# Redesigning a minibinder against Salmonella Rtn protein

The target was the Rtn protein of Salmonella enterica I.

Target sequence: MTINTCQQVGAELTSRAAFSLNVRAFLLIKDKKVFCSSATGAMNMPLQQLVPDIDIRKDVAMAILPGTPMMPNKPTMVIWYRNPLLNDSGVFTSLNINLTPYLLYTTRQDDFNGIALIVGNTALSTFSSRLLAVAELPGTPSRQATINGLPLKIQLYADSWNLQ

Starting binder: DDDDDDLDDILIQLRMIEFFEEIFFILLKALIRFMGDPDAFKEVEKLLDAFTKFMKKFGGSGNEKEIEEFLNSDDFKKFLKKLLEEEDED

Predicted complex (target, then binder):
Amino acid sequence: MTINTCQQVGAELTSRAAFSLNVRAFLLIKDKKVFCSSATGAMNMPLQQLVPDIDIRKDVAMAILPGTPMMPNKPTMVIWYRNPLLNDSGVFTSLNINLTPYLLYTTRQDDFNGIALIVGNTALSTFSSRLLAVAELPGTPSRQATINGLPLKIQLYADSWNLQ
Amino acid sequence: DDDDDDLDDILIQLRMIEFFEEIFFILLKALIRFMGDPDAFKEVEKLLDAFTKFMKKFGGSGNEKEIEEFLNSDDFKKFLKKLLEEEDED
């Protein structure tokens, strides 16, 4: 079933990812296995290999990953959406690789030179192409916000010459 | 019992997820934009809180009518109009 299902949805899956500004890839999960990717097509990967510590019993969850099957060395944020009609099934969305500079630029944050998206102790930021631990982020953020019900924290950092 | 409808369930879920993420990122950008304005930020927080609860309840198998009611609400339309004002000046 999973191979036939991936062939049937594959073109639409790829098209939706290609026309999204925010989504890099869709990954389809059934029975705790990734069986389809908008980027790489049919596959058979145990979910724990992709996201070792995620709780897929939650209706929505988030994680920051060091990579995905298509881009194993390019950090990303993923959002899990559970499908309550199917056992241990749902969708991960992998977000655009330029997400943090995109957010900083499009929100017209002229007084800020950095942004970090944080889940747990891991940050996706404009300060490094690699993941950072929260303790590795520069100084104290000038602004920060959380989102009730989601494990995401957002931090803005001011221009370094203005911090003096 | 519903293996016969797996494809339809997946396609419906993809439509709903794409829609939710589009709205989520609009609200996220507004949240970031207004971090320095306490009054505007509180308005965005209320909308984002309502939307994340909605996303959690309906993200896996959306109730399309309730989603349409949220999108057509006066609060969301006013918020969206504020957000889009910066894009209408060319």
């Amino acid at each position: 079933m999973t191979i036939n299902t991936c062939q049937q949805v594959g073109a639409e899956l790829t098209s939706r990812a290609a026309f999204s500004l925010n989504v890099r890839a869709f990954l389809l999960i059934k029975d705790k296995k990734v069986f389809c990717s908008s980027a790489t097509g049919a596959m058979n990967m145990p979910l724990q290999q992709l996201v070792p510590d995620i709780d897929i019993r939650k209706d929505v969850a988030m994680a920051i990953l060091p990579g995905t099957p298509m881009m194993p060395n390019k950090p990303t944020m993923v959002i899990w959406y559970r499908n309550p009609l199917l056992n241990d099934s749902g969708v991960f969305t992998s977000l655009n690789i330029n997400l943090t500079p995109y957010l900083l630029y499009t929100t017209r944050q002229d007084d800020f030179n950095g942004i970090a998206l944080i889940v747990g102790n891991t940050a996706l930021s404009t300060f490094s192409s690699r993941l950072l631990a929260v303790a590795e982020l520069p100084g104290t953020p000038s602004r920060q916000a959380t989102i009730n019900g989601l494990p995401l924290k957002i931090q803005l950092y001011a221009d370094s010459w203005n911090l003096q | 019992d519903d293996d016969d409808d797996d494809l339809d369930d997946i396609l419906i879920q993809l439509r709903m997820i794409e829609f939710f993420e589009e709205i989520f990122f609009i609200l996220l950008k507004a949240l970031i934009r207004f971090m320095g304005d306490p009054d505007a930020f509180k308005e965005v927080e209320k909308l984002l809180d309502a939307f994340t609860k909605f996303m959690k309840k309906f993200g896996g198998s959306g109730n399309e009518k309730e989603i349409e009611e949220f999108l057509n609400s006066d609060d969301f339309k006013k918020f969206l109009k504020k957000l889009l004002e910066e894009e209408d000046e060319d």

Every structure and every effect on binding described here came from computer modelling, and none was measured.

## D1M

Putting methionine in place of the binder's first aspartate left predicted binding about the same. Neither side chain made a lasting contact with the target from this loose end of the chain, so the lost charge probably mattered little. Farther away, binder T52 gave up a hydrogen bond to the backbone of target N148, at no evident cost. The starting design remained the parent, the best design so far and the basis for the next variant.

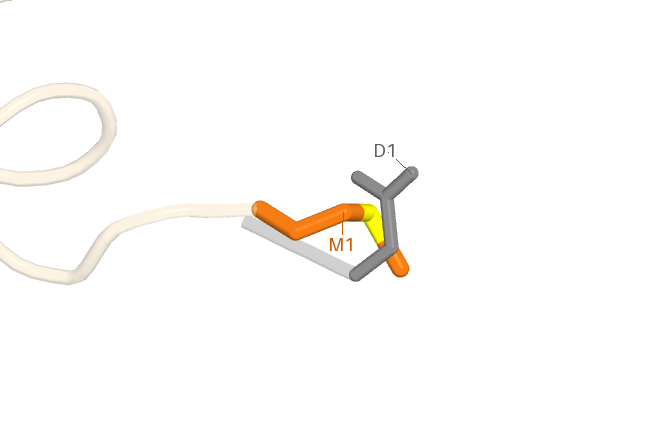
D1M, with the old binder laid onto the new pose, is shown with the old side chain in gray and the new one in orange, while target residues, blue in the close-ups, are too distant to appear. In every panel, a dashed line is a polar contact in that particular model; the text follows the consensus of the predictions, so the two can differ.

## F41I

With F41I, in the binder's second helix, computed binding held roughly steady. The phenylalanine had rested against target A145, whereas the smaller isoleucine found no regular partner. Binder M35 picked up target Q144 nearby. Either that compensated or the original contact was worth little, and the parent kept F41.

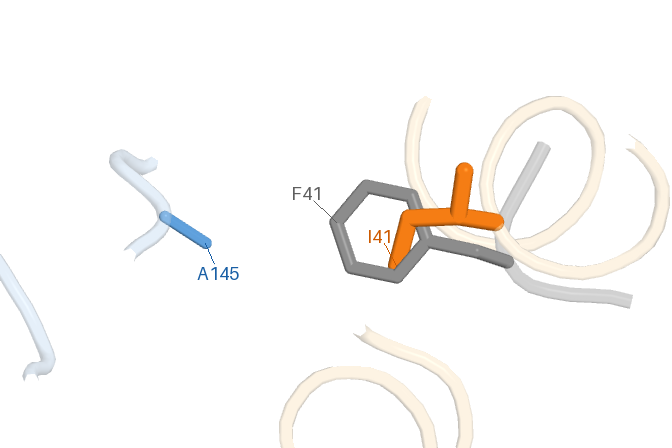
F41I is shown beside target A145.

## L11I

L11I, in the first helix, made no real difference to predicted binding. Leucine had touched target V9, and isoleucine leaned toward E12 instead. Binder E18 gained a contact with target F26, while binder Q13 lost its hydrogen bonds to the backbone of target Y81 and R82. The site seemed to accept either hydrophobic shape, and the change was not kept.

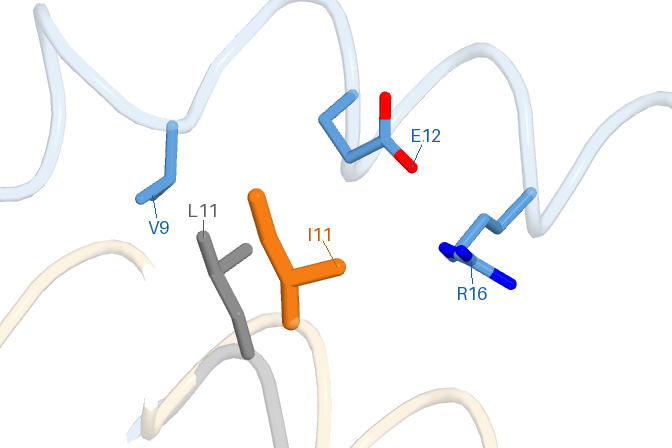
L11I is shown with target V9, E12 and R16.

## K29R+L31Y+L48F

Computed binding went up with K29R+L31Y+L48F. In the first helix, L31 had touched only target A145. Tyrosine kept that contact, reached I147 and I154, and formed a hydrogen bond to the backbone of T146. A ring with a polar tip suits such a site, where hydrophobic side chains lie beside an available backbone group.

Binder K29 had hydrogen-bonded to target Y102 and touched L103 and T107, while arginine lay against Y105 instead. In the second helix, F48 met target I147 just as leucine had. Y31 offered the most obvious explanation for the gain, but the changes arrived together and none could be credited alone. This variant became the parent.

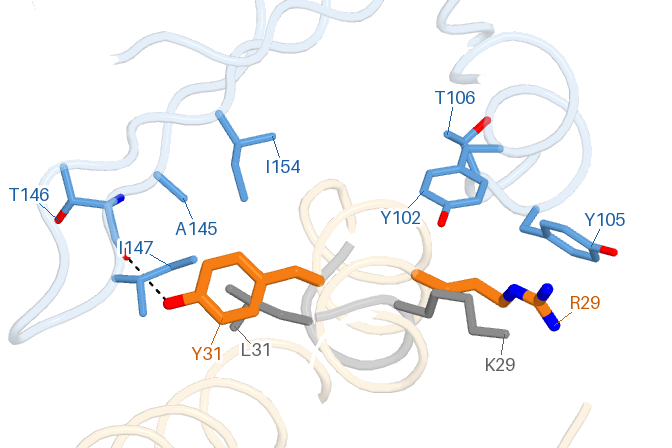
L31Y and K29R are shown with target Y102, Y105, T106, A145, T146, I147 and I154.

## R29V+K56V+G60I

R29V+K56V+G60I was a poorer predicted binder. Valine at 29 lost the arginine's contact with target Y105 and only grazed L103 and T107. In the second helix, K56 had lain along target V60 and G149 and hydrogen-bonded to the G149 backbone. Valine can neither reach as far nor make that bond with its side chain, and it merely brushed D59 and V60.

Isoleucine at loop position 60 remained as marginal as glycine, near target R82 and P84. Shortening the long side chains plausibly did the damage, though their shares could not be separated. The parent stayed.

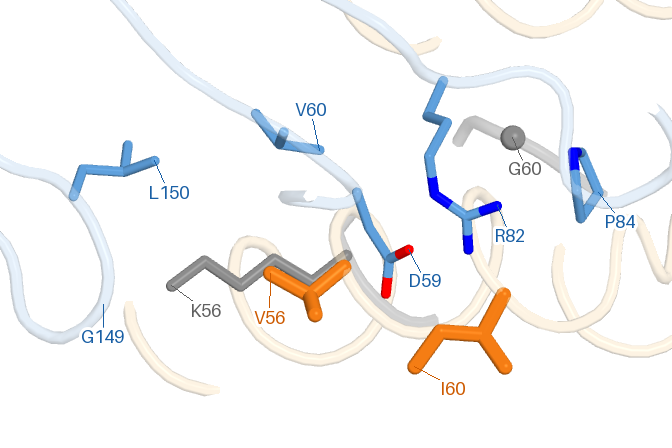
K56V and G60I are shown with target D59, V60, R82, P84, G149 and L150.

## E21Y+R33F+K56V

Predicted binding was far weaker for E21Y+R33F+K56V, and the variant was dropped. It could not be placed reliably on the target, so only the parent's contacts offered clues. There, E21 in the first helix hydrogen-bonded to target Y81 and T93 and also touched L95. R33 lay against target Y105, and K56 bonded to the G149 backbone.

A bulky tyrosine may not have fitted where the glutamate sat, but with all of these sites disturbed at once, the cause remained uncertain.

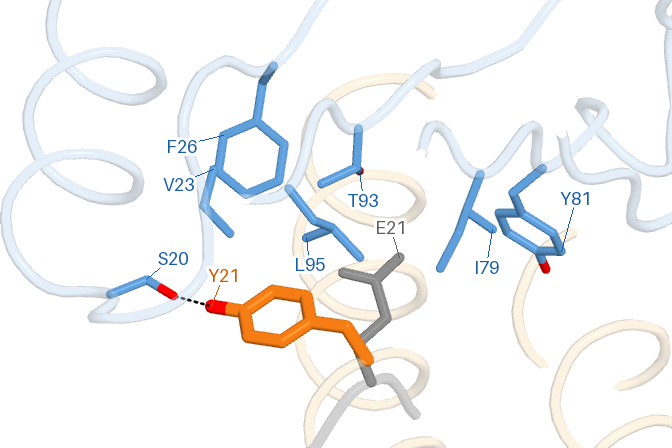
E21Y is shown with target S20, V23, F26, I79, Y81, T93 and L95.

## R33L+M35I+T52F

Computed binding went down with R33L+M35I+T52F. At the end of the first helix, R33 had touched target Y105 and made a backbone-to-backbone hydrogen bond with T107. Leucine sat against T107 and Q109 without that bond. In the following loop, isoleucine kept M35's contacts with target R143, Q144, A145 and L156 but missed I154, perhaps because it is shorter and less flexible.

In the second helix, F52 covered target G149 and L150 and gave up the threonine's hydrogen bond to the N148 backbone. Any of these changes could have contributed, and none was carried forward.

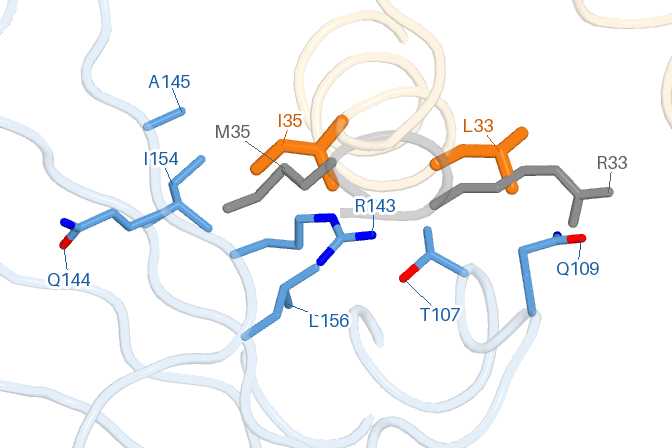
M35I and R33L are shown with target T107, Q109, R143, Q144, A145, I154 and L156.

## T52V

T52V gave a better predicted binder. Valine is nearly the shape of threonine, with a methyl group in place of the hydroxyl. It lost the hydrogen bond to the backbone of target N148, kept the contact with L150 and added G149. Elsewhere, binder R33 gained a backbone hydrogen bond to target Q109, and binder R29 left Y105.

This target loop apparently valued a small nonpolar neighbor more than a hydrogen bond that water could also supply. The result suggested that losing the same bond had not been the trouble in the variant containing T52F. V52 joined the parent.

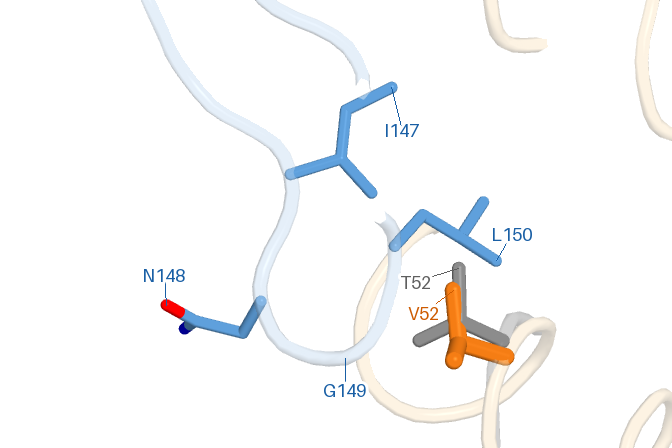
T52V is shown with target I147, N148, G149 and L150.

## L14Y+L28P+M35F

With L14Y+L28P+M35F, computed binding fell sharply, and the modelling settled on no trustworthy complex. In the parent, binder L14 touched target L13, R16 and F26, binder L28 touched L103 and I154, and M35 stretched across R143, A145, I154 and L156.

Proline lacks the backbone hydrogen a helix needs, so L28P may have distorted the main binding helix. The new aromatic rings could also have crowded their sites. The blame could not be assigned, and the parent was retained.

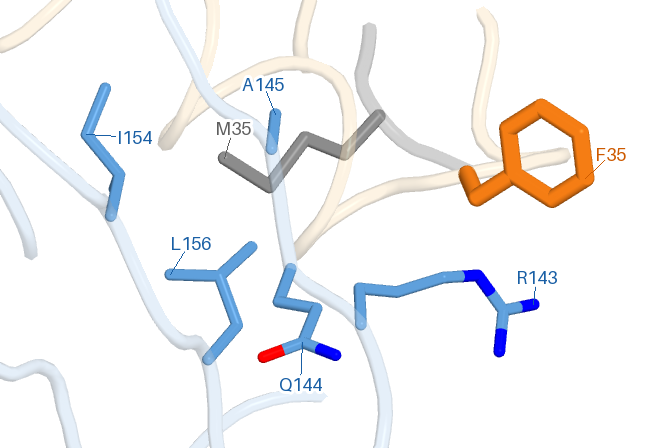
M35F is shown with target R143, Q144, A145, I154 and L156, with the variant laid onto the earlier design's pose.

## L14F

Predicted binding was weaker with L14F. The ring still touched target L13 and R16, but it exchanged F26 for target L28 and V91. Reaching more neighbors did not mean fitting better. Leucine probably matched this hollow more closely than an aromatic ring, which was also consistent with the variant containing L14Y. L14 stayed.

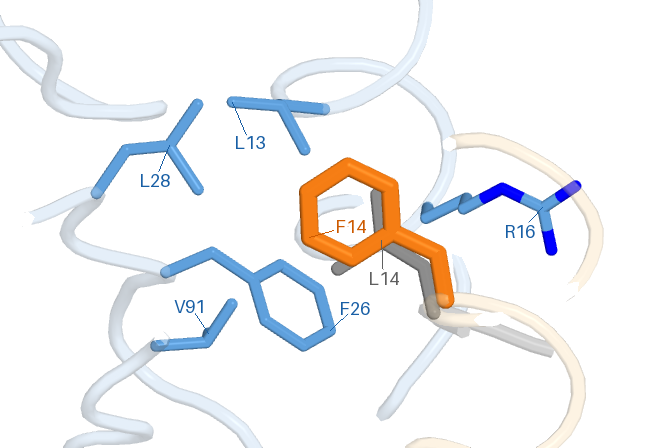
L14F is shown with target L13, R16, F26, L28 and V91.

## F24Y

F24Y, midway along the first helix, lowered computed binding. Phenylalanine had sat loosely among target M62, M77, I79, L150 and L152. Tyrosine pressed more firmly on M62 and I79, while binder M55 lost its own contact with I79. The added hydroxyl found no hydrogen-bond partner in this greasy pocket, and burying it there was a likely cost. The parent kept phenylalanine.

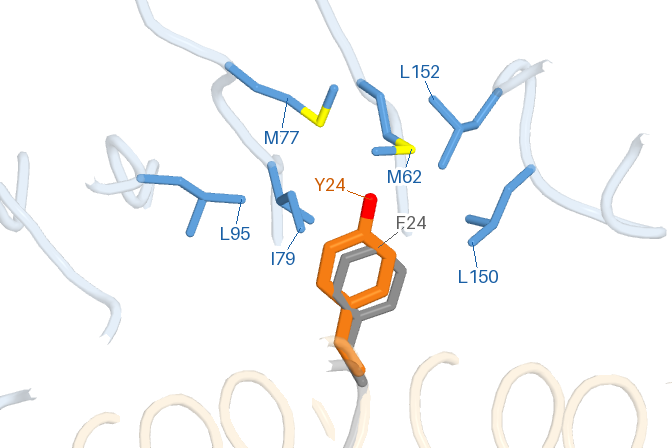
F24Y is shown with target M62, M77, I79, L95, L150 and L152.

## I17L

Predicted binding grew stronger with I17L. This first-helix position faced the target's strands, where isoleucine had touched Y81 and V91. Leucine held both and extended to T93. Around it, binder E21 gained target V23, and binder L7 and L11 gained target Q8 and V9, although binder L14 lost R16.

Leucine branches farther from the backbone and is more comfortable in a helix, and either property may have helped it settle against the sheet. This variant became the parent.

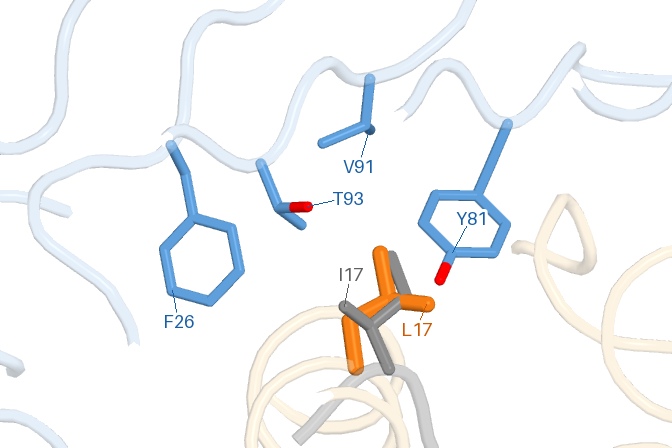
I17L is shown with target F26, Y81, V91 and T93.

## E21L

E21L was a much poorer predicted binder. Glutamate had hydrogen-bonded to target Y81 and T93 while also touching V23 and L95. Leucine could make neither bond and touched only F26 and T93. Binder L14 and E18 both lost target F26, and binder L17 lost T93.

This isolated change suggested that E21 anchored the helix by pairing with target hydroxyls in otherwise largely hydrophobic surroundings. It also made E21Y a stronger suspect in the earlier combination. Glutamate was kept.

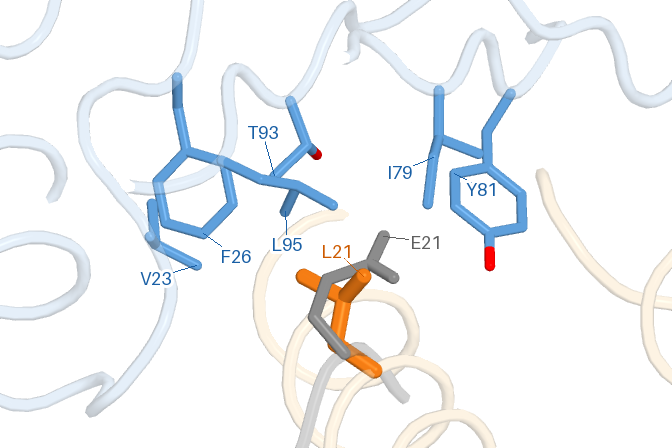
E21L is shown with target V23, F26, I79, Y81, T93 and L95.

## Q13E

Computed binding dropped with Q13E. Glutamine and glutamate each made only glancing contact with target V91, so the contacts did not explain the result. Adding negative charge to an already acidic stretch of the first helix was one possible cause. The change was discarded.

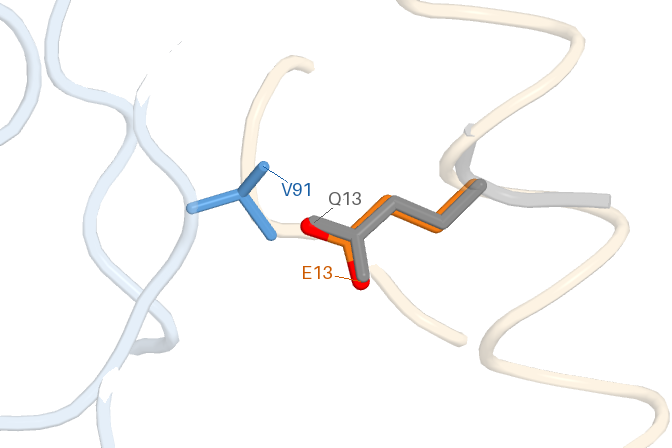
Q13E is shown beside target V91.

## R15Y

Predicted binding was essentially unchanged by R15Y. The first-helix arginine had sat near target R16, another positive charge, and tyrosine removed that pairing without forming a stable contact. Binder F25 and R33 lost target Y102 and Y105, respectively. The repulsion may have been mild, or its relief may have been offset by those losses. The parent kept R15.

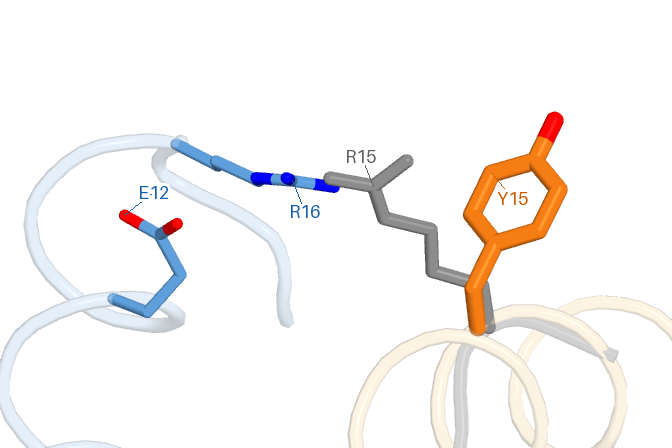
R15Y is shown with target E12 and R16.

## L17V+E21V+F48M

L17V+E21V+F48M weakened predicted binding. The shorter valine at 17 retained target Y81 but lost V91 and T93. Valine at 21 touched target N22, V23, T93 and L95 without the glutamate's hydrogen bonds. M48 met target I147 as phenylalanine had, though binder Y31 lost its bond to the T146 backbone.

The decline agreed with the single changes at 17 and 21. It was smaller than for E21L alone, so the cost of replacing glutamate seemed to depend on the replacement and its neighbors. The parent stood.

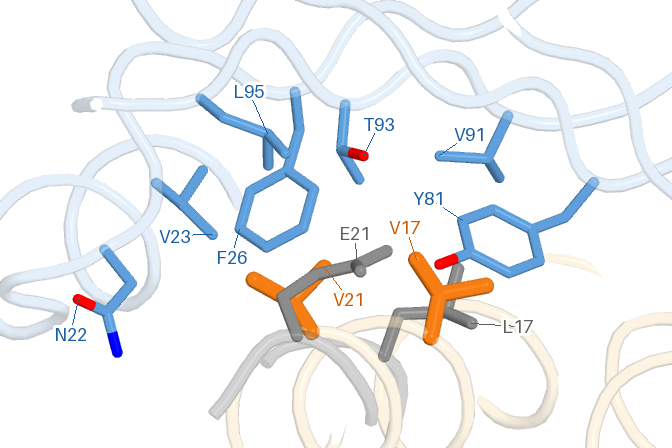
E21V and L17V are shown with target N22, V23, F26, Y81, V91, T93 and L95.

## The resulting design

The best design carried I17L+K29R+L31Y+L48F+T52V. Its predicted binding was far stronger than the starting binder's, and its interface was modelled with confidence.

Final sequence: DDDDDDLDDILIQLRMLEFFEEIFFILLRAYIRFMGDPDAFKEVEKLFDAFVKFMKKFGGSGNEKEIEEFLNSDDFKKFLKKLLEEEDED

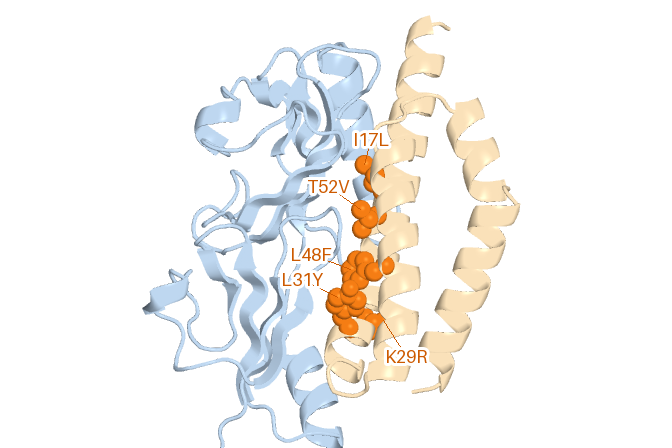
The whole final complex is shown with the target in pale blue, the binder in pale orange and the side chains that differ from the start as orange spheres.

## What this target wants from a binder

The predictions favored a long, mostly hydrophobic helix face with a polar anchor, binder E21, bonded to target Y81 and T93. Around that anchor, they preferred leucine at 14 against target F26 and V91, leucine at 17 across Y81, V91 and T93, and phenylalanine at 24 in the pocket by M62 and M77. Binder F25, L28 and I32 continued the face toward target Y102, and flexible M35 covered R143 to A145, I154 and L156, though none of these was tested alone.

Along target A145 to L150, the best predicted arrangement had tyrosine at 31 bonded to the T146 backbone, phenylalanine at 48 against I147, a small nonpolar valine at 52, and a long lysine at 56 reaching the G149 backbone. Only the valine's benefit was isolated. Positions 1, 11, 15 and 41 tolerated the changes tried.

The predictions argued against a hydrophobic replacement at 21, an aromatic ring at 14, a hydroxyl on the ring at 24 and glutamate at 13. With less certainty, they also disfavored proline within the binding helix and shorter side chains at 17, 29, 35 and 56.